Engineer: A leucine on one of the target's helices lies amid alanines, with acidic side chains close by. The target is a carrier domain-containing protein from Mycobacterium sp. shizuoka-1, and the binder is a nanobody, numbered sequentially along its chain.

Target: MGTVDEKMNAAIRSALRLDSSVDLTTLEYHESPGWDSVGHMALVAALELEFDCMLDTDEILEMNSYARITSIMAGHV

Starting nanobody: QVQLVEYGGGSVQAGGYLRLSCVASGSTSGILGYGWYRQAPGKERELVASIVLLDFTLYADSVKGRFTISRDNAKNTVYLQMNSLKPEDTAVYYCAAVALLGTIQKYWGQGTQVTVSS

Backbone model:
């Protein structure tokens, strides 16, 4: 796990209010506690701040699981 | 539609402290989070600290334990308390905000210089 994954995971845990006991790899939008539409906007803001980037509308809409977050953010390193 | 203005920069000796503030105006009700970034001459801009929603904070490793980000929602202001300053903290510090105004938008202040002499 690289430094990029550490920043990403910290942003996810912060935005969705998840402690260390939660396995992030299982997260799904609207299935995981805290990942509703409000949590999603917080997640986008946290990621944009941590990666100093702007996510486009397609990326924001497609970002619905941990694997998708990982894939999308890999393009913003 | 969101304007950000940084205050509180200046010169200080190593070991000193400064408090930066960033005042947001305009369509501020849509702001989701703020970040403080810094850029030294010839270097890439880096995130120093961020605060999302009310109090979800993250810090760069180089400033953990020395810097604190906070916000005052009534004043639409975000702060960066910088303690135990080092010469390597010398940079222009920028405030940024991420806001939902139809779509997700990012806004930047003009920057404020922080100089730490040894």
């Amino acid at each position: 796990m690289g430094t990029v994954d550490e920043k990403m995971n910290a942003a996810i845990r912060s935005a969705l209010r998840l402690d260390s006991s939660v396995d992030l790899t299982t997260l799904e939008y609207h299935e995981s506690p805290g990942w509703d539409s409000v949590g999603h906007m917080a997640l986008v803001a946290a990621l944009e701040l941590e990666f100093d980037c702007m996510l486009d509308t397609d990326e924001i809409l497609e970002m619905n699981s941990y694997a998708r977050i990982t894939s999308i953010m890999a393009g913003h390193v | 539609q969101v304007q950000l203005v940084e205050y509180g920069g200046g010169s200080v000796q190593a070991g000193g402290y400064l408090r930066l503030s960033c005042v947001a105006s305009g369509s501020t009700s849509g702001i989701l989070g703020y970040g403080w970034y810094r850029q030294a001459p010839g270097k890439e801009r880096e995130l120093v600290a961020s605060i999302v929603l009310l109090d979800f904070t993250l810090y760069a490793d180089s400033v953990k334990g020395r810097f604190t980000i906070s916000r005052d929602n009534a004043k639409n202001t975000v702060y960066l308390q910088m303690n135990s300053l080092k010469p390597e903290d010398t940079a222009v510090y920028y405030c940024a905000a991420v806001a939902l105004l139809g779509t997700i938008q990012k806004y930047w202040g003009q920057g404020t210089q922080v100089t730490v002499s040894s």

How do they meet?

Analyst: Structures and outcomes here are computed rather than measured, with each change in binding reflecting how a structure predictor judges the variant's interface. That leucine is the target's Leu49, surrounded by the binder's Tyr37, Leu47, Ser50 and Val98. Nearby, the target's Asp52 forms salt bridges with the binder's Arg45 and Lys106. The binder's CDR2 loop reaches toward the target's Ser14, Ala15 and Arg17, while CDR3 covers its Met41 and Ile60. Each step edits the template, the best design so far.

Engineer: The first step makes V52T and F56W, both in CDR2. What happens?

Analyst: Predicted affinity is lower, so neither is kept. In the template, the binder's Val52 rests on the target's Ala42, Ala45 and Ala46, and its Phe56 on the target's Ser14, Ala15 and Arg17. The variant has no reliable pose. A hydroxyl may suit the alanine patch poorly, or tryptophan may be too large.

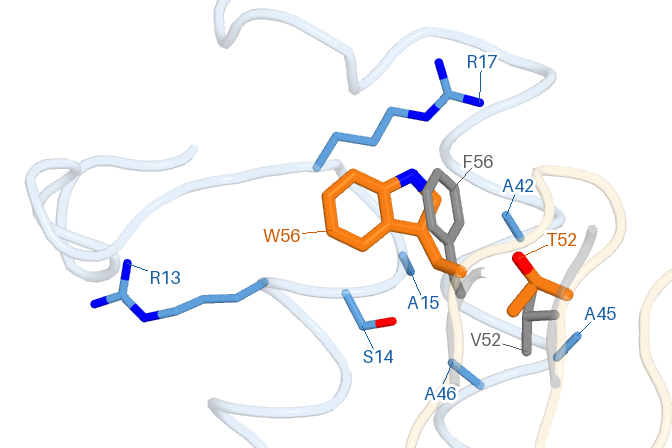
V52T and F56W near the target's Ser14, Arg17 and Ala45, with old side chains gray, new ones orange and target residues blue. In every panel, a dashed line is a polar contact in that particular model; the description keeps to bonds found in a majority of the models.

Engineer: What about G33N in CDR1 with V98L in CDR3?

Analyst: The pair is predicted to be harmful and is dropped. The binder's Gly33 only grazes the target's Leu49, while its Val98 sits against the target's Ala45 and Leu49. Both edits add bulk beside the same helix, so crowding is plausible, but the model cannot place the variant with confidence.

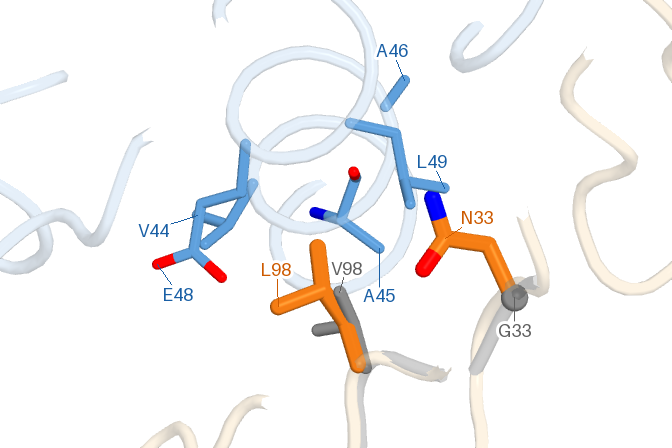
G33N and V98L laid onto the template's pose, near the target's Ala45, Glu48 and Leu49.

Engineer: And T103S, in CDR3?

Analyst: It is predicted to be harmless, and the template stays. Neither threonine nor serine keeps a steady hold on the target, so the lost methyl group probably matters little. A salt bridge appears between the binder's Asp55 and the target's Arg17, without improving the outcome.

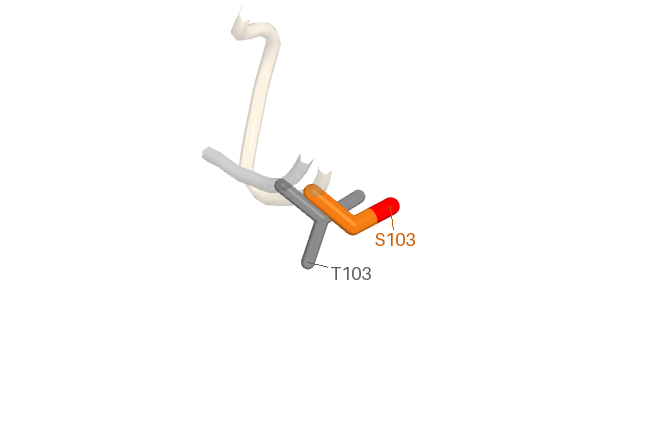
T103S, with no target residue close enough to be drawn.

Engineer: How do L53K and F56Y fare in CDR2?

Analyst: Predicted affinity is about the same, so they are not adopted. The binder's Leu53 touches the target's Ala42, whereas lysine finds no stable partner. Tyrosine keeps phenylalanine's contacts with the target's Ser14 and Arg17 but loses Ala15. The binder's Leu54 now reaches that arginine, and its Val52 leaves the target's Ala42. This edge seems to tolerate some rearrangement.

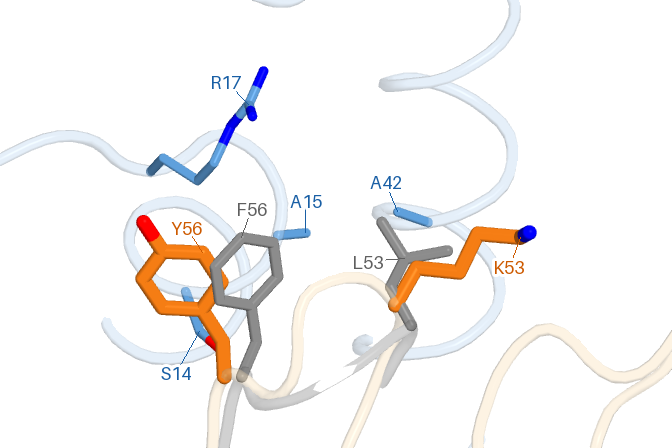
L53K and F56Y beside the target's Ser14, Ala15, Arg17 and Ala42.

Engineer: What do L32Y in CDR1 and K106Y in CDR3 do?

Analyst: They bring a predicted loss and are discarded. The binder's Leu32 lies on the target's Met41 and Ala45. Its Lys106 pairs with the target's Asp52, hydrogen-bonds to the Glu48 backbone and leans on Met54. Tyrosine cannot supply that positive charge, which may matter, though the pose is uncertain and either edit could be responsible.

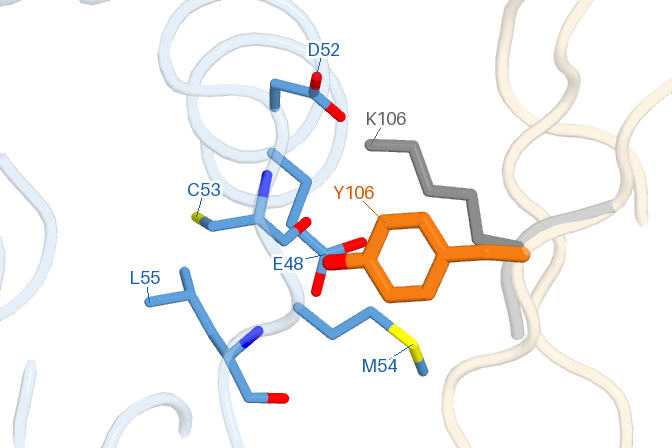
K106Y laid onto the template's pose, near the target's Glu48, Asp52 and Met54.

Engineer: Suppose G33K in CDR1 accompanies F56Y.

Analyst: That variant is less likely to bind, by the model, and is set aside. No dependable pose emerges. Since the binder's Tyr56 is tolerated alongside L53K, suspicion falls on the new Lys33, which puts a long, charged side chain where glycine skims the target's nonpolar Leu49.

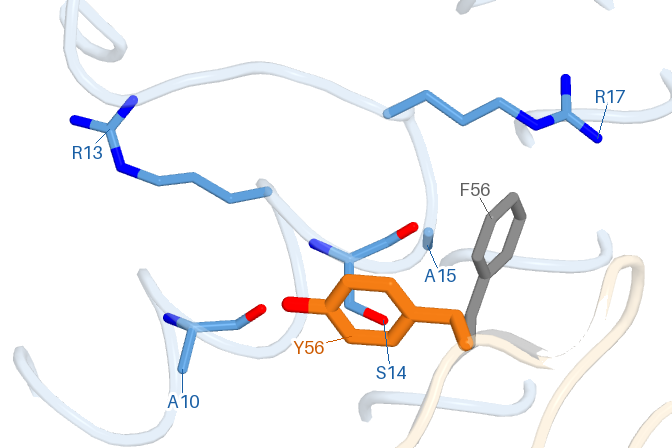
F56Y laid onto the template's pose, near the target's Ser14, Ala15 and Arg17.

Engineer: And K106N by itself?

Analyst: Predicted affinity falls, so the lysine stays. This single edit is enough to leave the pose unresolved. Asparagine is shorter and neutral, so it cannot form the salt bridge to the target's Asp52 and may not reach the Glu48 backbone or Met54. Together with the tyrosine variant, it suggests that this position needs both length and positive charge.

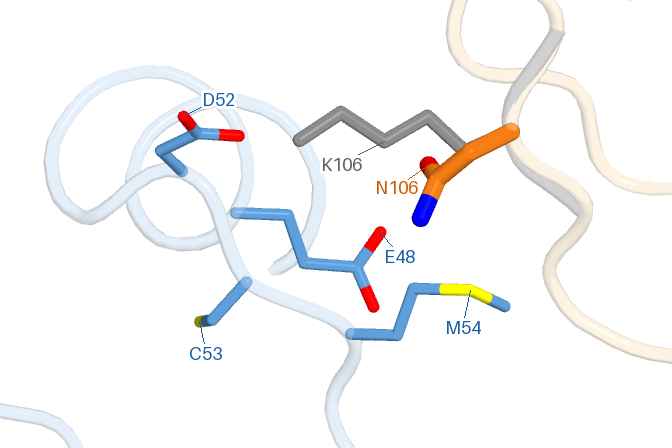
K106N laid onto the template's pose, beside the target's Glu48, Asp52 and Met54.

Engineer: Back in CDR2, what comes of V52I and F56L?

Analyst: There is no clear predicted gain or loss, and the template holds. The binder's Ile52 covers the same target alanines as valine, consistent with that patch accepting a branched, nonpolar side chain. Its Leu56 retains the target's Ala15 and Arg17 but not Ser14, so an aromatic ring appears dispensable. Contacts elsewhere shift to no net effect.

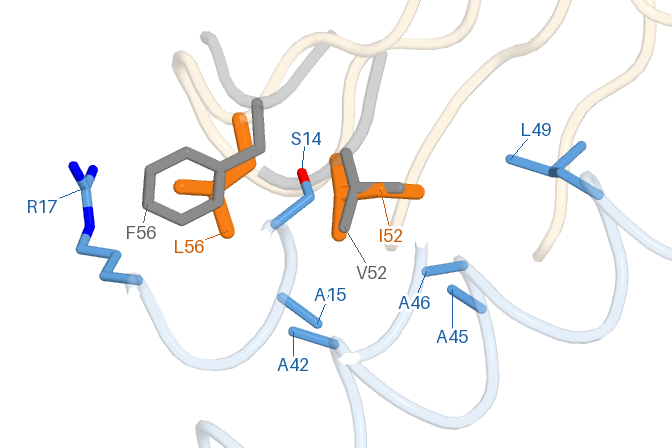
V52I and F56L near the target's Ala15, Arg17, Ala42, Ala45 and Ala46.

Engineer: Next are L58W in CDR2 and L100I in CDR3.

Analyst: Together they are predicted to be harmful, and both are left behind. The binder's Leu58 fits against the target's Ala10, Ala11, Ser14 and Glu50, and its Leu100 meets the target's Met41. Tryptophan may overfill the first site, or isoleucine's different branching may disturb the second. The variant's placement is too uncertain to tell.

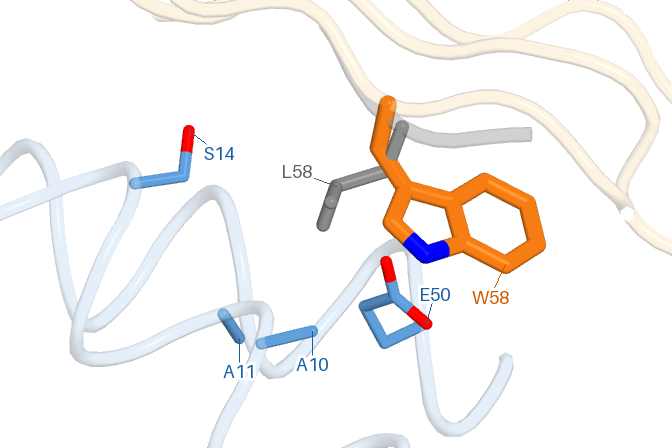
L58W beside the target's Ala10, Ala11, Ser14 and Glu50.

Engineer: What about L54N and F56S, in CDR2?

Analyst: Predicted affinity is far higher, and this becomes the template. The binder's Leu54 has no steady contact, but Asn54 hydrogen-bonds to the backbone of the target's Ala15 and uses its own backbone to bond with Arg17. The binder's Ser56 trades phenylalanine's broad packing for a hydrogen bond to the target's Ser14 backbone, while still touching that residue. The backbone of the binder's Thr57 also bonds to that serine.

Small polar side chains probably let the loop approach and satisfy exposed backbone groups where the target's helix ends. The credit belongs to the pair, since neither edit is tested alone.

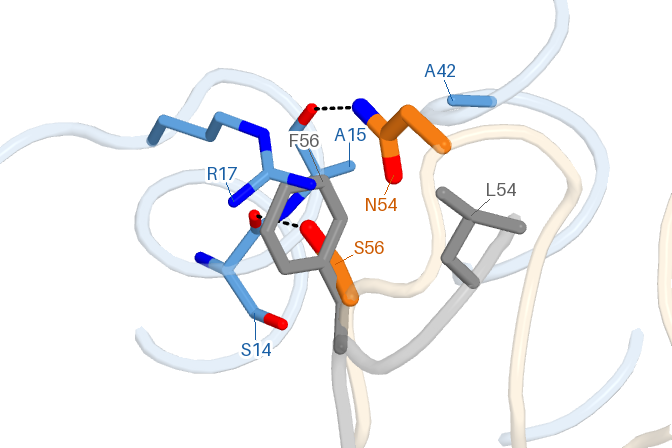
L54N and F56S beside the target's Ser14, Ala15 and Arg17.

Engineer: On that template, what does L58H do?

Analyst: It gives a predicted loss, so leucine remains. Histidine gains a hydrogen bond to the target's Glu50 but gives up leucine's packing on Ala10, Ala11 and Ser14. The binder's Ser56 also stops packing against that serine. A polar bond apparently cannot replace a snug aliphatic fit here.

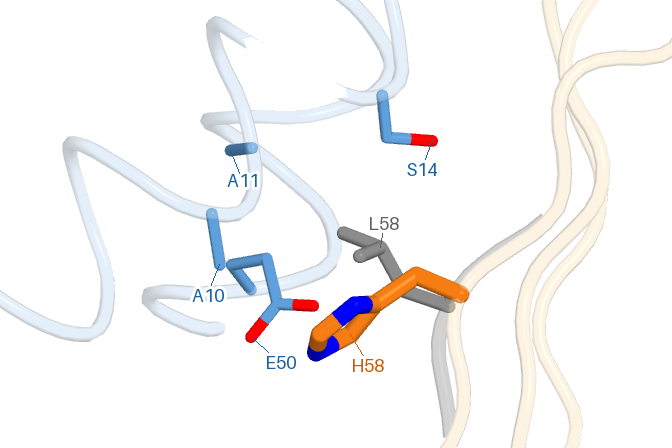
L58H near the target's Ala10, Ala11, Ser14 and Glu50.

Engineer: And its neighbor, with T57R?

Analyst: Predicted affinity is essentially unchanged, and threonine is retained. Both residues bond to the target's Ser14 through their own backbone, which probably explains why such different side chains are interchangeable.

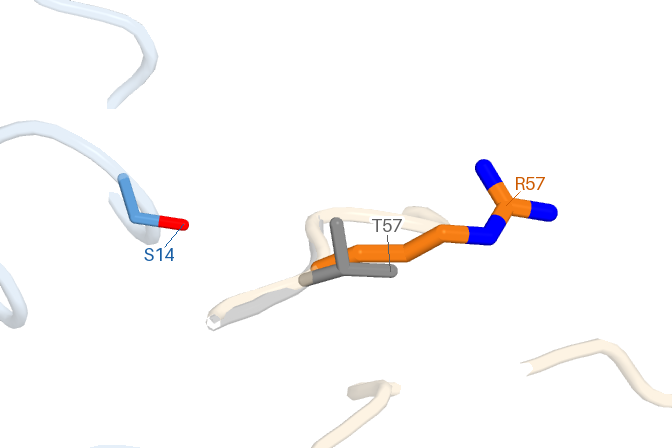
T57R beside the target's Ser14.

Engineer: How does S50G turn out, at the start of CDR2?

Analyst: It is predicted to be helpful and joins the template. The binder's Ser50 presses on the target's Leu49, whereas glycine hardly reaches it. Meanwhile the binder's Leu58 gains the target's Ala46 and leaves Ala10 and Ser14. Removing the side chain may let the surfaces settle together, though the contacts alone do not explain the gain.

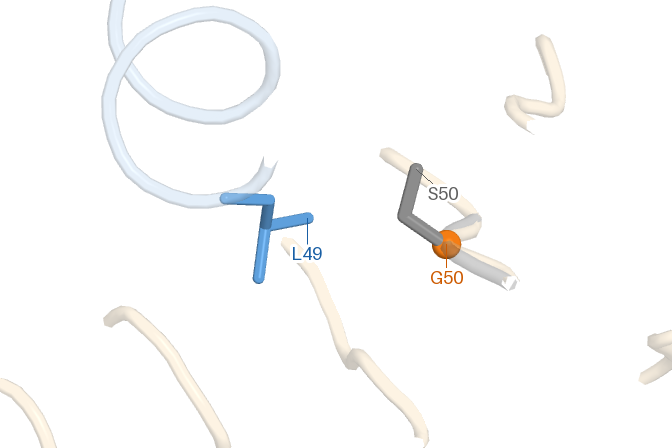
S50G beside the target's Leu49.

Engineer: What of Y34W, in CDR1?

Analyst: By the model, it is about as likely to bind, so it is not carried forward. Tyrosine and tryptophan both make only glancing contact with the target's Leu49, and the larger ring finds nothing new to hold.

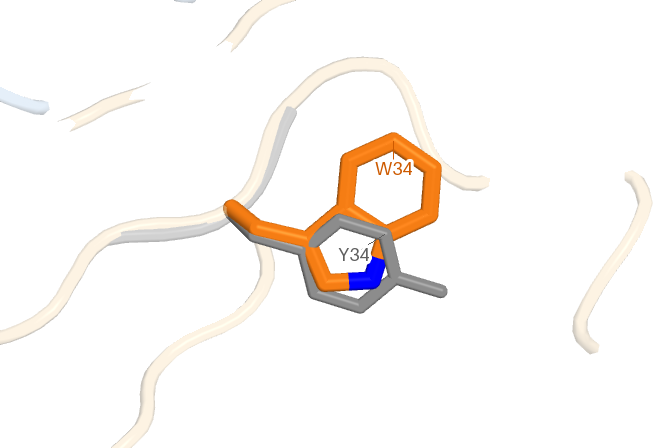
Y34W, with no target residue near enough to be drawn.

Engineer: Then G33L in CDR1 with V98Y in CDR3?

Analyst: The predicted loss is large, and the template stands. Here the binder's Gly33 just brushes the target's Ala45, and its Val98 fits against the target's Ala45, Glu48 and Leu49. The variant has no trustworthy pose. As with G33N and V98L, enlarging both positions may hold the target's helix away from the binder.

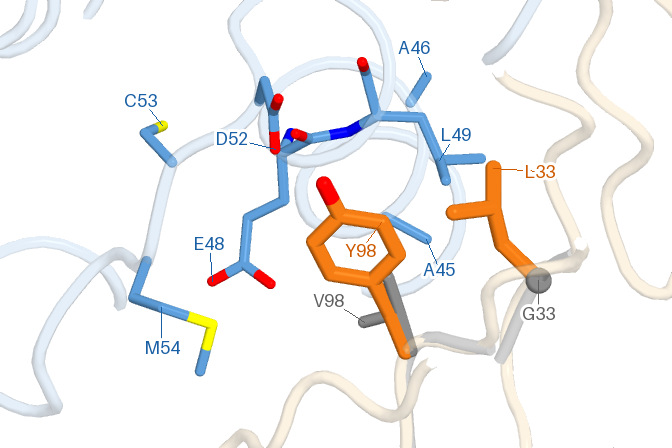
G33L and V98Y laid onto the template's pose, near the target's Ala45, Glu48 and Leu49.

Engineer: What happens with Y34T in CDR1 and I104R in CDR3?

Analyst: The design is more likely to bind, by the model, and both edits enter the template. The binder's Thr34, like tyrosine, scarcely touches the target's Leu49. Its Arg104 keeps isoleucine's contact with the target's Ile60 and adds a salt bridge to Glu48. Arginine suits such a border, with a hydrocarbon stem for packing and a charged tip for the acid.

That bridge is the likeliest explanation, although the edits are not separated. The gain comes despite lost contacts, including the hydrogen bond from the binder's Lys106 to the target's Glu48 backbone.

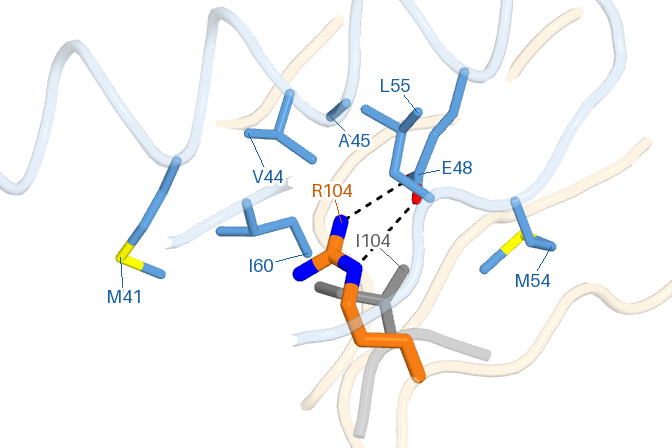
I104R near the target's Val44, Glu48, Met54 and Ile60.

Engineer: And G33F alone?

Analyst: Predicted affinity is much lower, so glycine stays. Glycine only skirts the target's Ala45 and Leu49, while phenylalanine packs on both and on Glu48. However, the binder's Leu53 loses the target's Met41 and Ala42, and its Leu58 loses the target's Ala11. The ring seems to act as a wedge, gaining local contact while lifting CDR2 away. Crowding would also fit the losses in the asparagine, lysine and leucine variants.

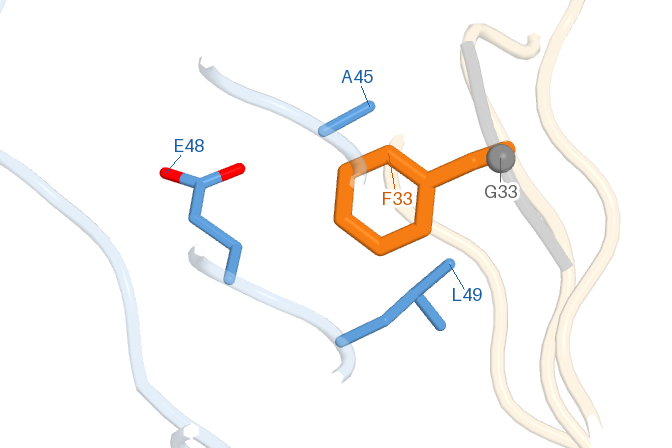
G33F against the target's Ala45, Glu48 and Leu49.

Engineer: How about V98F and R104L, both in CDR3?

Analyst: They are predicted to be very harmful and are not kept. The binder's Phe98 leaves valine's place on the target's Ala45 for Glu48, Leu49 and Met54. Its Leu104 touches the target's Glu48, Met54 and Leu55, but loses arginine's salt bridge and the Ile60 contact. Added bulk, lost charge or both could outweigh the new packing.

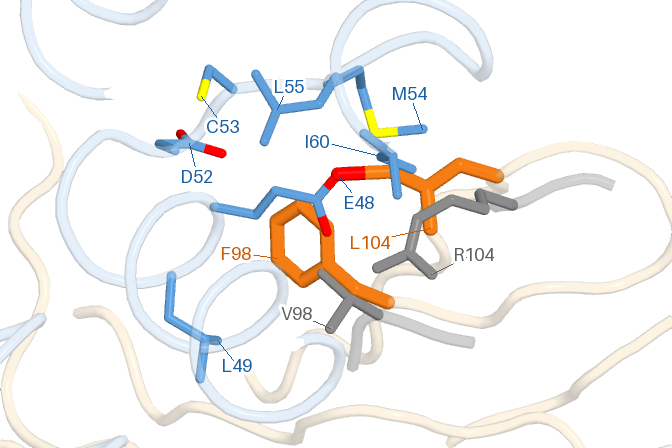
V98F and R104L near the target's Glu48, Leu49, Met54, Leu55 and Ile60.

Engineer: Which design is best overall?

Analyst: The one carrying Y34T, S50G, L54N, F56S and I104R. Its predicted affinity is far higher than the starting design's, and its modelled interface is confident.

Final nanobody: QVQLVEYGGGSVQAGGYLRLSCVASGSTSGILGTGWYRQAPGKERELVAGIVLNDSTLYADSVKGRFTISRDNAKNTVYLQMNSLKPEDTAVYYCAAVALLGTRQKYWGQGTQVTVSS

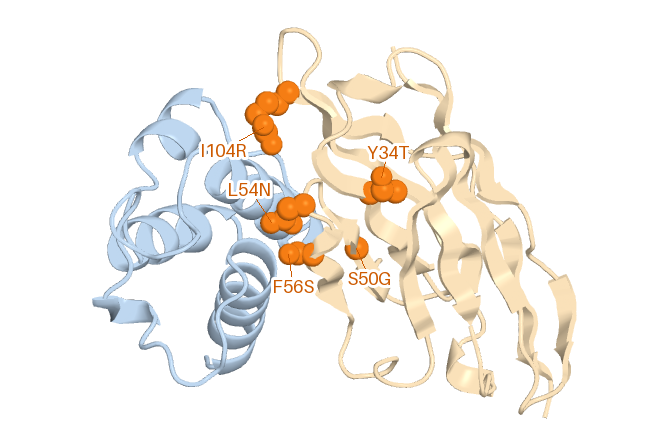
The final complex, with the target pale blue, the binder pale orange and side chains that differ from the start as orange spheres.

Engineer: So what does this target want from a binder?

Analyst: The predictions favor a close nonpolar fit with polar anchors on either side. In the middle, the binder's Tyr37 and Leu47 cover the target's Leu49, though neither is varied here. Modest aliphatic side chains at binder positions 52, 58 and 98 lie on the target's alanines, and glycine is favored at 33 and 50.

On one side, the binder's small polar Asn54 and Ser56, with the backbone of position 57, hydrogen-bond to the target's Ser14, Ala15 and Arg17. On the other, long positive side chains meet the acids: the binder's Arg45 and Lys106 pair with the target's Asp52, and its Arg104 with the target's Glu48.

The predictions argue against bulk at binder position 33 and, less directly, at 98, against histidine or tryptophan at 58, and against removing the charge at 106 or, probably, 104. Extra packing is not favored when it displaces the rest of the interface.